Researcher: The target is a bacterial DUF1801 domain-containing protein: MVALTHGSKSEIQAIRSLILGADPSISEGIKWNAPSFRTTEYFATTNLREKNGVGVVLHLGAKVREIPPGGMTIDDPEKLLQWLAKDRAALALTDMNDFNAKKAAFLGIIRSWITYV

The starting nanobody, numbered sequentially along its chain, is: EVQLVESGGGLVQPGGSLRLSCAASGRTDDVVSMGWYRQAPGKGRELVAGISAFDGFTGYADSVKGRFTISRDNAKNTLYLQMNSLRPEDTAVYYCAFRVLIVSSSELGAKEYWGQGTLVTVSS

Computed backbone of the complex, before any changes:
Amino acid sequence: MVALTHGSKSEIQAIRSLILGADPSISEGIKWNAPSFRTTEYFATTNLREKNGVGVVLHLGAKVREIPPGGMTIDDPEKLLQWLAKDRAALALTDMNDFNAKKAAFLGIIRSWITYV
Amino acid sequence: EVQLVESGGGLVQPGGSLRLSCAASGRTDDVVSMGWYRQAPGKGRELVAGISAFDGFTGYADSVKGRFTISRDNAKNTLYLQMNSLRPEDTAVYYCAFRVLIVSSSELGAKEYWGQGTLVTVSS
């Protein structure tokens, strides 16, 4: 169980609230020793190993998934995502000001991402 | 603690309308979403409509799209479901639910608080 610690716990709670509040089908559990979020399958995992802040990895779960030709289409005009693979991307939030600046775009990304899960 | 009380159910003819209300009391600081669910006899409970606490984004079950509208009055701490063009298959007990973030070192997820339900019967 990953315990919440000092400098990032507000950001962690804000991220958890935002993801859970993005769609009623989203639930939370522990996967990969971190808070993780699922609909039919897990699609998001917090990265609590960031030195300054909290990361989130978006993915399509443990199973190989078929995605459309040309890859996933995620509207990310503010370039929040760092793509790691066709079906895997990461973002980071450094503090609460950063979260507040990104939260609207992040909600849109989550709502789009779960259509592929 | 959150306590929820639904009202507005009743008997209505097909094509009619009802407006359900859900009055919330207690601590609502960590609410992440709210919704209306229904359970027909012999069936499981299903989501009818939901609304995000963050930006008011709404979602609806396909079976009620265009006929039902979820809305919220923050000042009165009340959630509504406007049900129009009612059909016999809408007959169910309707439940209000609030999902509240669990803030704990040993527990994750959201706790769901439920009302006691209000019966809607659509019958000629």

Modeller: All structures and binding effects here are computed, and would need experiments to confirm them.

Researcher: The binder's D55, in CDR2, lies against target L107 and forms a salt bridge with target R111. Would you classify D55A as affinity-enhancing, affinity-reducing or neutral?

Modeller: Affinity-reducing, by prediction. Alanine only grazes L107, and the salt bridge disappears. Binder F57 gains contact with L107, but binder S52 loses its hydrogen bond to the target's G21 backbone. Losing the charge pair is the likely cost.

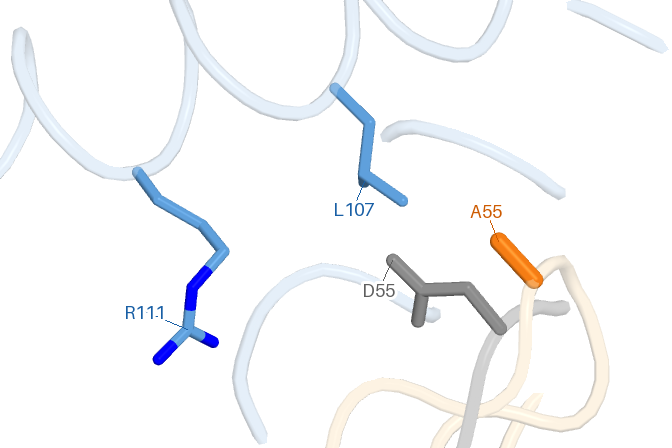
D55A beside target L107 and R111, with the old side chain gray, the new one orange and target residues blue. The close-ups each come from a single predicted structure, whose polar contacts are dashed; some don't hold up in repeat predictions, and the text doesn't count them.

Researcher: In CDR3, R99 hydrogen-bonds to the backbone of target L20 and I26. How does R99L affect recognition?

Modeller: Predicted recognition suffers badly, and no reliable binding pose emerges. Leucine's side chain cannot donate hydrogen bonds to backbone carbonyls as arginine's does, so the replacement probably removes an anchor.

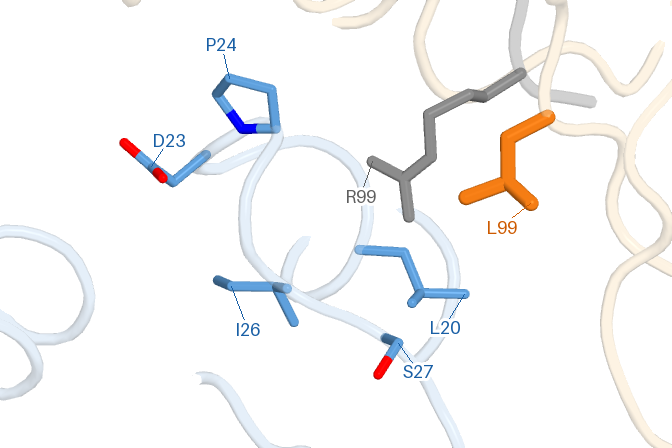
R99L with target L20, D23, P24, I26 and S27.

Researcher: If we make D55Y, replacing the aspartate that meets target L107 and R111, do we lose affinity?

Modeller: Yes, predicted affinity falls sharply, and the binder cannot be placed with confidence. Tyrosine lacks the negative charge, and its ring may be hard to accommodate. The starting design remains the reference.

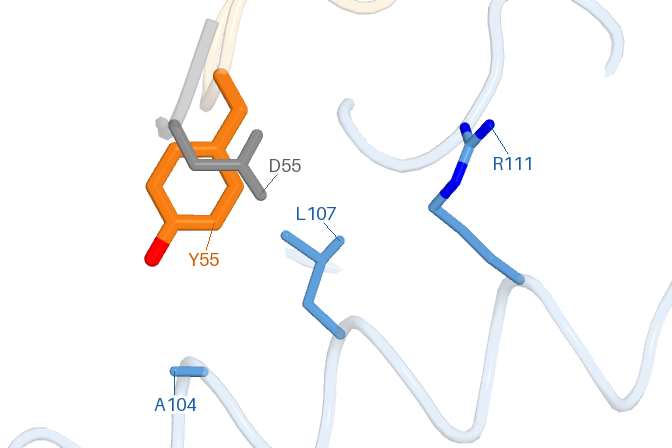
D55Y with target A104, L107 and R111.

Researcher: In CDR3, S106 just brushes target M1, and E112 has no stable contact. Do S106G and E112Y together strengthen or weaken the complex?

Modeller: They strengthen the modelled complex, and both enter the reference. G106 makes no lasting contact, Y112 skims target P24, and binder R99 gains a hydrogen bond to the P24 backbone. The loop may settle more favorably, but neither replacement can be credited alone.

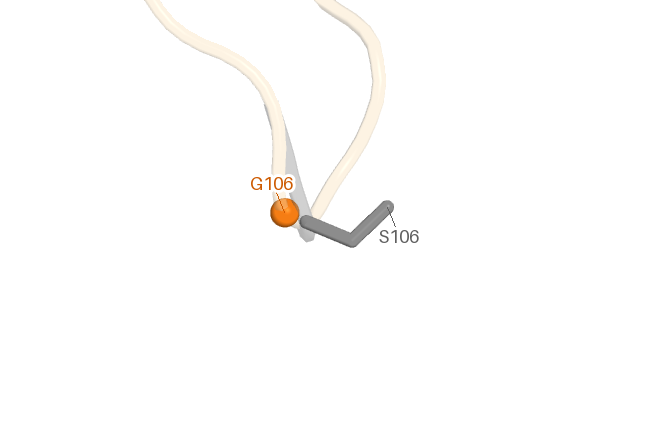
S106G, with no target residue near enough to draw.

Researcher: In this reference, binder D55 pairs with target R111. Does D55K bring about stronger binding?

Modeller: No, computed binding weakens greatly, with no dependable pose. Lysine reverses the charge, so it probably repels the arginine that aspartate attracts.

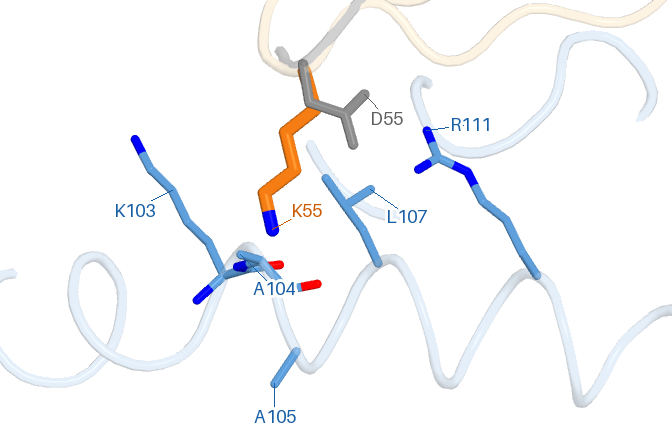
D55K laid onto the earlier design's pose, near target K103, L107 and R111.

Researcher: Quick check on D55S, a small polar residue in place of target R111's salt-bridge partner: gain, loss or wash?

Modeller: A large predicted loss, leaving the binding mode uncertain. Serine can hydrogen-bond, but a neutral hydroxyl apparently cannot stand in for the carboxylate.

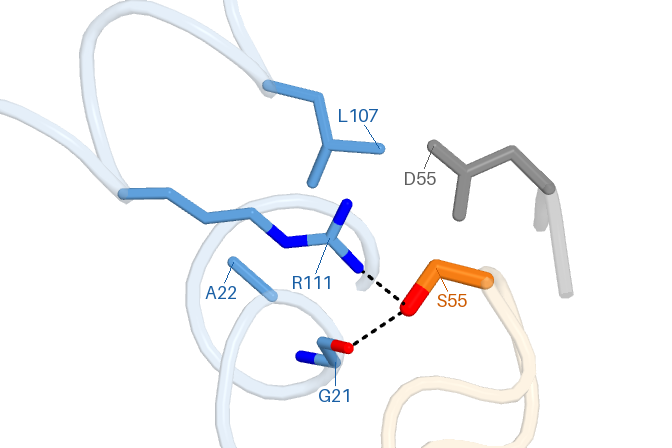
D55S with target G21, A22, L107 and R111.

Researcher: A110, in CDR3, has no persistent contact with the target. Is A110V affinity-enhancing, affinity-reducing or neutral?

Modeller: It is predicted to enhance affinity, and joins the reference. Valine rests against target L20. Its extra methyl groups plausibly bridge a gap to this hydrophobic side chain that alanine is too short to span.

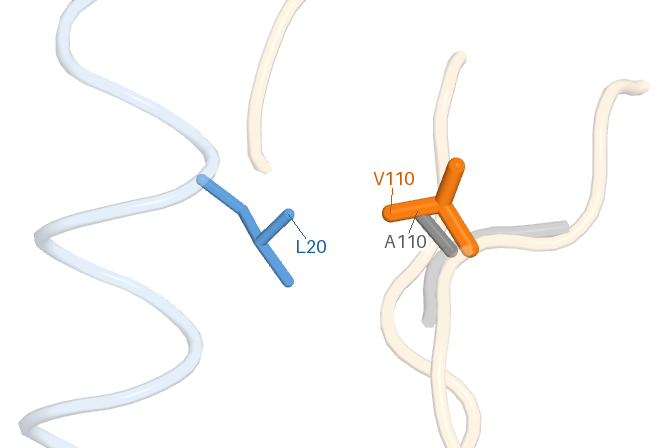
A110V with target L20.

Researcher: What does D55L do to recognition, replacing the binder's aspartate that pairs with target R111?

Modeller: Modelled recognition suffers severely, and no convincing pose is found. Leucine resembles aspartate in shape but is nonpolar, which again suggests that the charge matters.

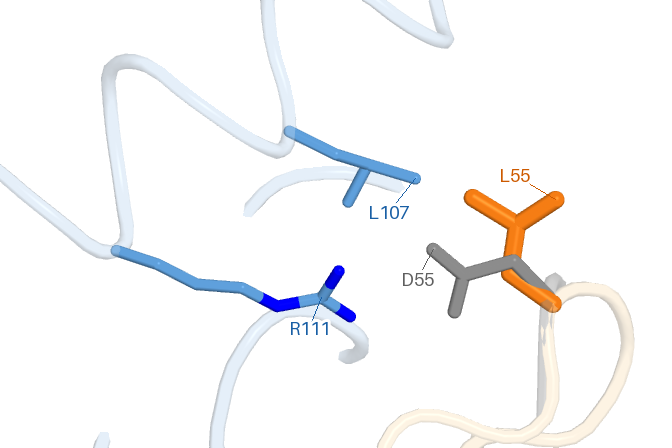
D55L laid onto the earlier design's pose, beside target L107 and R111.

Researcher: F54, in CDR2, contacts target S17, L18 and G21. If we make F54V, do we lose affinity?

Modeller: No, we are predicted to gain it, and this variant becomes the reference. Valine keeps L18 and G21, gives up S17, reaches target L107 and makes a backbone hydrogen bond to target K103. Elsewhere, binder R99 loses its bond to target P24, and binder L101 loses contact with S17. A compact aliphatic side chain may nestle between the two target helices better than the rigid ring.

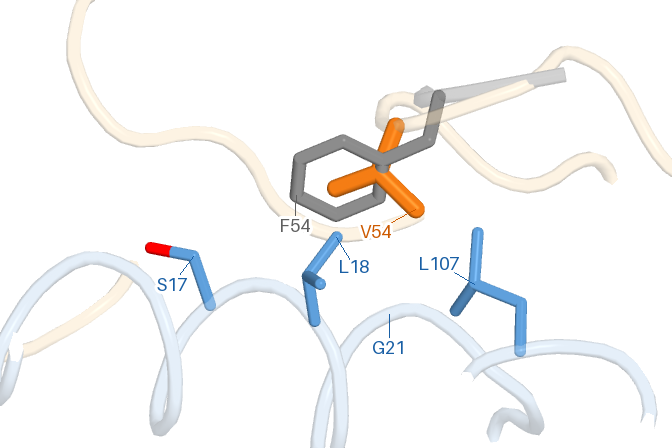
F54V with target S17, L18, G21 and L107.

Researcher: Binder D55 now touches target L107 as well as pairing with R111. Does D55P strengthen or weaken the complex?

Modeller: It greatly weakens the predicted complex. A backbone hydrogen bond to R111 takes the salt bridge's place. Binder F57 gains target P24, but binder V54 loses target G21 and its bond to K103. Besides removing the charge, proline may constrain CDR2 unfavorably.

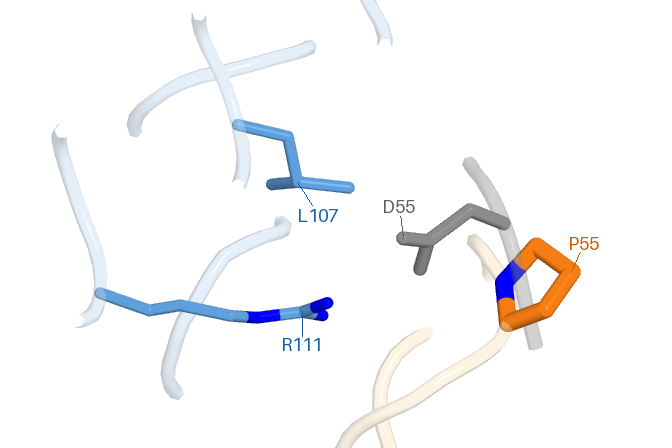
D55P with target L107 and R111.

Researcher: Binder V54 sits against target L18, G21 and L107, with its backbone bonded to K103. Does V54T give stronger binding than the reference?

Modeller: No, binding is expected to weaken. Threonine retains only the L107 contact. It has nearly valine's shape, with a hydroxyl in place of a methyl, so this patch seems to prefer a nonpolar surface.

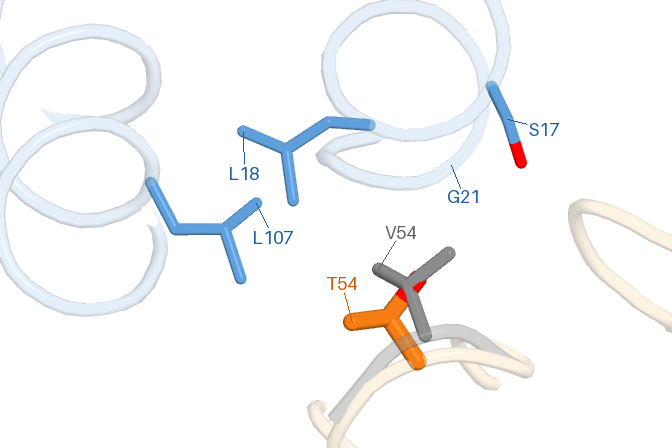
V54T with target S17, L18, G21 and L107.

Researcher: L101, in CDR3, leans on target R16. Is L101W a gain, a loss or a wash?

Modeller: A computed loss. Tryptophan spreads across target Q13, R16 and S17, while binder V54 loses its backbone bond to target K103. The ring may nudge the binder out of register, though the contacts do not clearly explain the result.

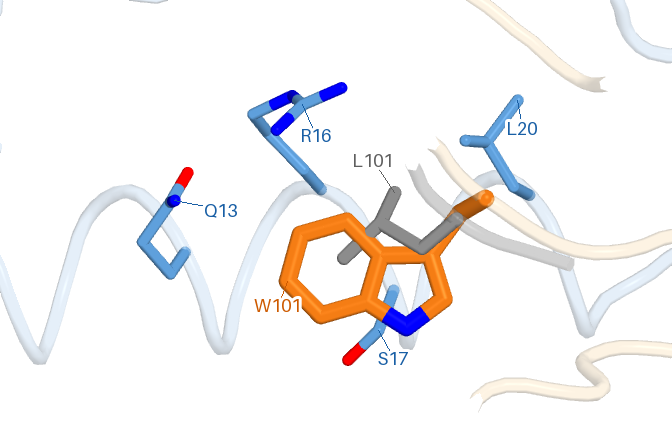
L101W with target Q13, R16, S17 and L20.

Researcher: V32, in CDR1, touches target S17 and L20, and binder L101 touches target R16. How would you classify the effect of V32I plus L101Q on affinity?

Modeller: Affinity-reducing, as modelled. I32 keeps the same partners. Q101 contacts R16 and S17, and hydrogen-bonds to target Q13 and to the backbone of Q13 and S17. Binder V54 again loses its bond to target K103. The new hydrogen bonds may not repay the cost of stripping water from glutamine, but neither replacement is tested alone.

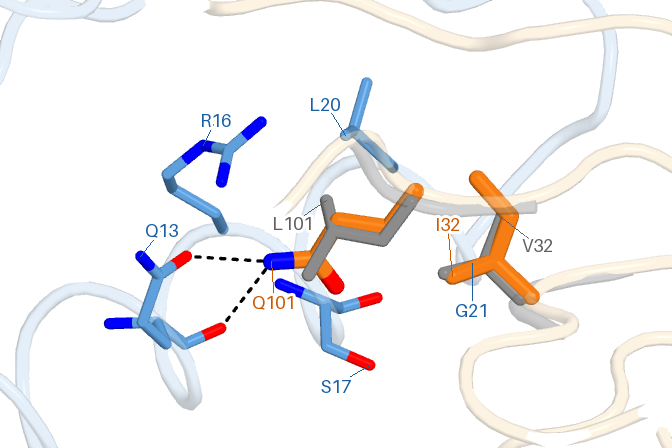
V32I and L101Q with target Q13, R16, S17, L20 and G21.

Researcher: Binder V110 rests on target L20. Do we lose affinity with V110W?

Modeller: Yes, predicted affinity falls steeply. Tryptophan keeps L20 and adds target S27, while binder R99 and G109 gain hydrogen bonds to target P24 and R16, respectively. However, binder L108 loses target E28, and binder V54 loses its bond to target K103. The bulky ring probably disturbs the fit where valine is already big enough.

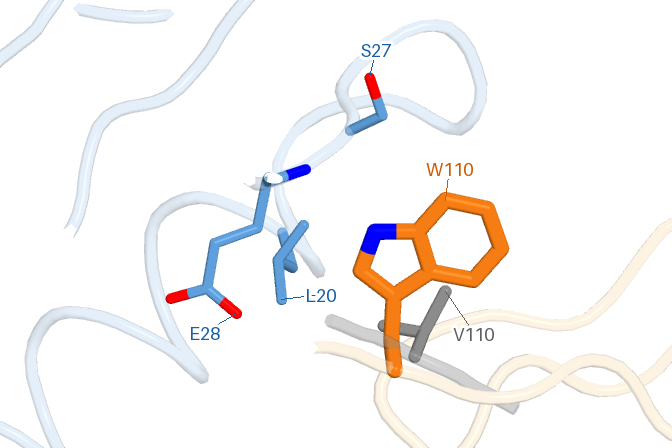
V110W with target L20, S27 and E28.

Researcher: Returning to binder V54, which contacts target L18, G21 and L107 and bonds to K103, does V54M strengthen or weaken the complex?

Modeller: Neither appreciably, in the prediction, so valine stays. Methionine keeps L18, G21 and L107 and adds target S17, while binder L108 gains target G29. The K103 bond is absent, so it appears dispensable here. What valine and methionine share, and what probably counts, is nonpolar contact with both helices.

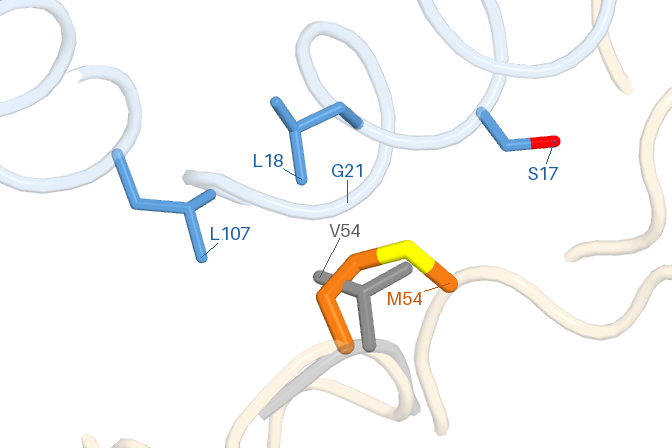
V54M with target S17, L18, G21 and L107.

Researcher: With binder D55 against target L107 and R111, does D55Y bring about stronger binding in the present reference?

Modeller: No, modelled binding is far weaker. Tyrosine contacts target G21 and L107, the salt bridge is gone, and the binder shifts. Its S52 now lies against G21, and its F57 against target A22 and L107. Meanwhile its framework L47 leaves target P24, and its V54 loses G21 and the K103 bond. The new packing apparently cannot make up for the charge pair.

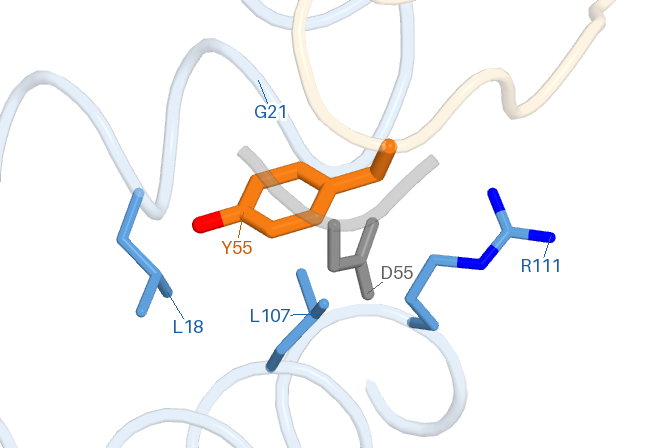
D55Y with target L18, G21, L107 and R111.

Researcher: Which design is best overall?

Modeller: The one carrying F54V, S106G, A110V and E112Y, which is predicted to bind far better than the start, with a confidently modelled interface: EVQLVESGGGLVQPGGSLRLSCAASGRTDDVVSMGWYRQAPGKGRELVAGISAVDGFTGYADSVKGRFTISRDNAKNTLYLQMNSLRPEDTAVYYCAFRVLIVSSGELGVKYYWGQGTLVTVSS

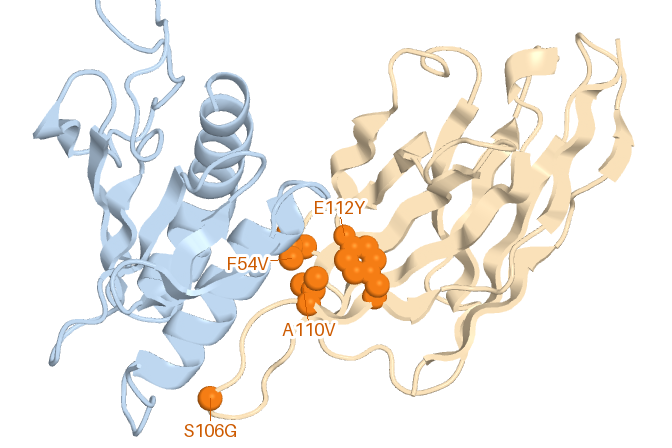
The final complex, with the target pale blue, the binder pale orange and side chains that differ from the start as orange spheres.

Researcher: What does this target want from a binder?

Modeller: The predictions favor two polar anchors on the binder: aspartate at 55 facing target R111, and arginine at 99 bonding to the backbone of target L20 and I26. Around them, they favor moderately sized aliphatic residues: valine or methionine at 54 between target L18 and L107, valine at 110 on target L20, and leucine at 101 on target R16. Binder G106 and Y112 are supported only as a pair.

The modelled interface also retains binder L108 on target E28, I30 and P35, and backbone hydrogen bonds from binder I102 and G109 to target R16 and E28, though no variant tests those positions. The predictions argue against neutralizing or reversing the charge at 55, giving up the hydrogen bonds at 99, putting polar threonine at 54, and placing tryptophan at 101 or 110, even where it touches more of the target.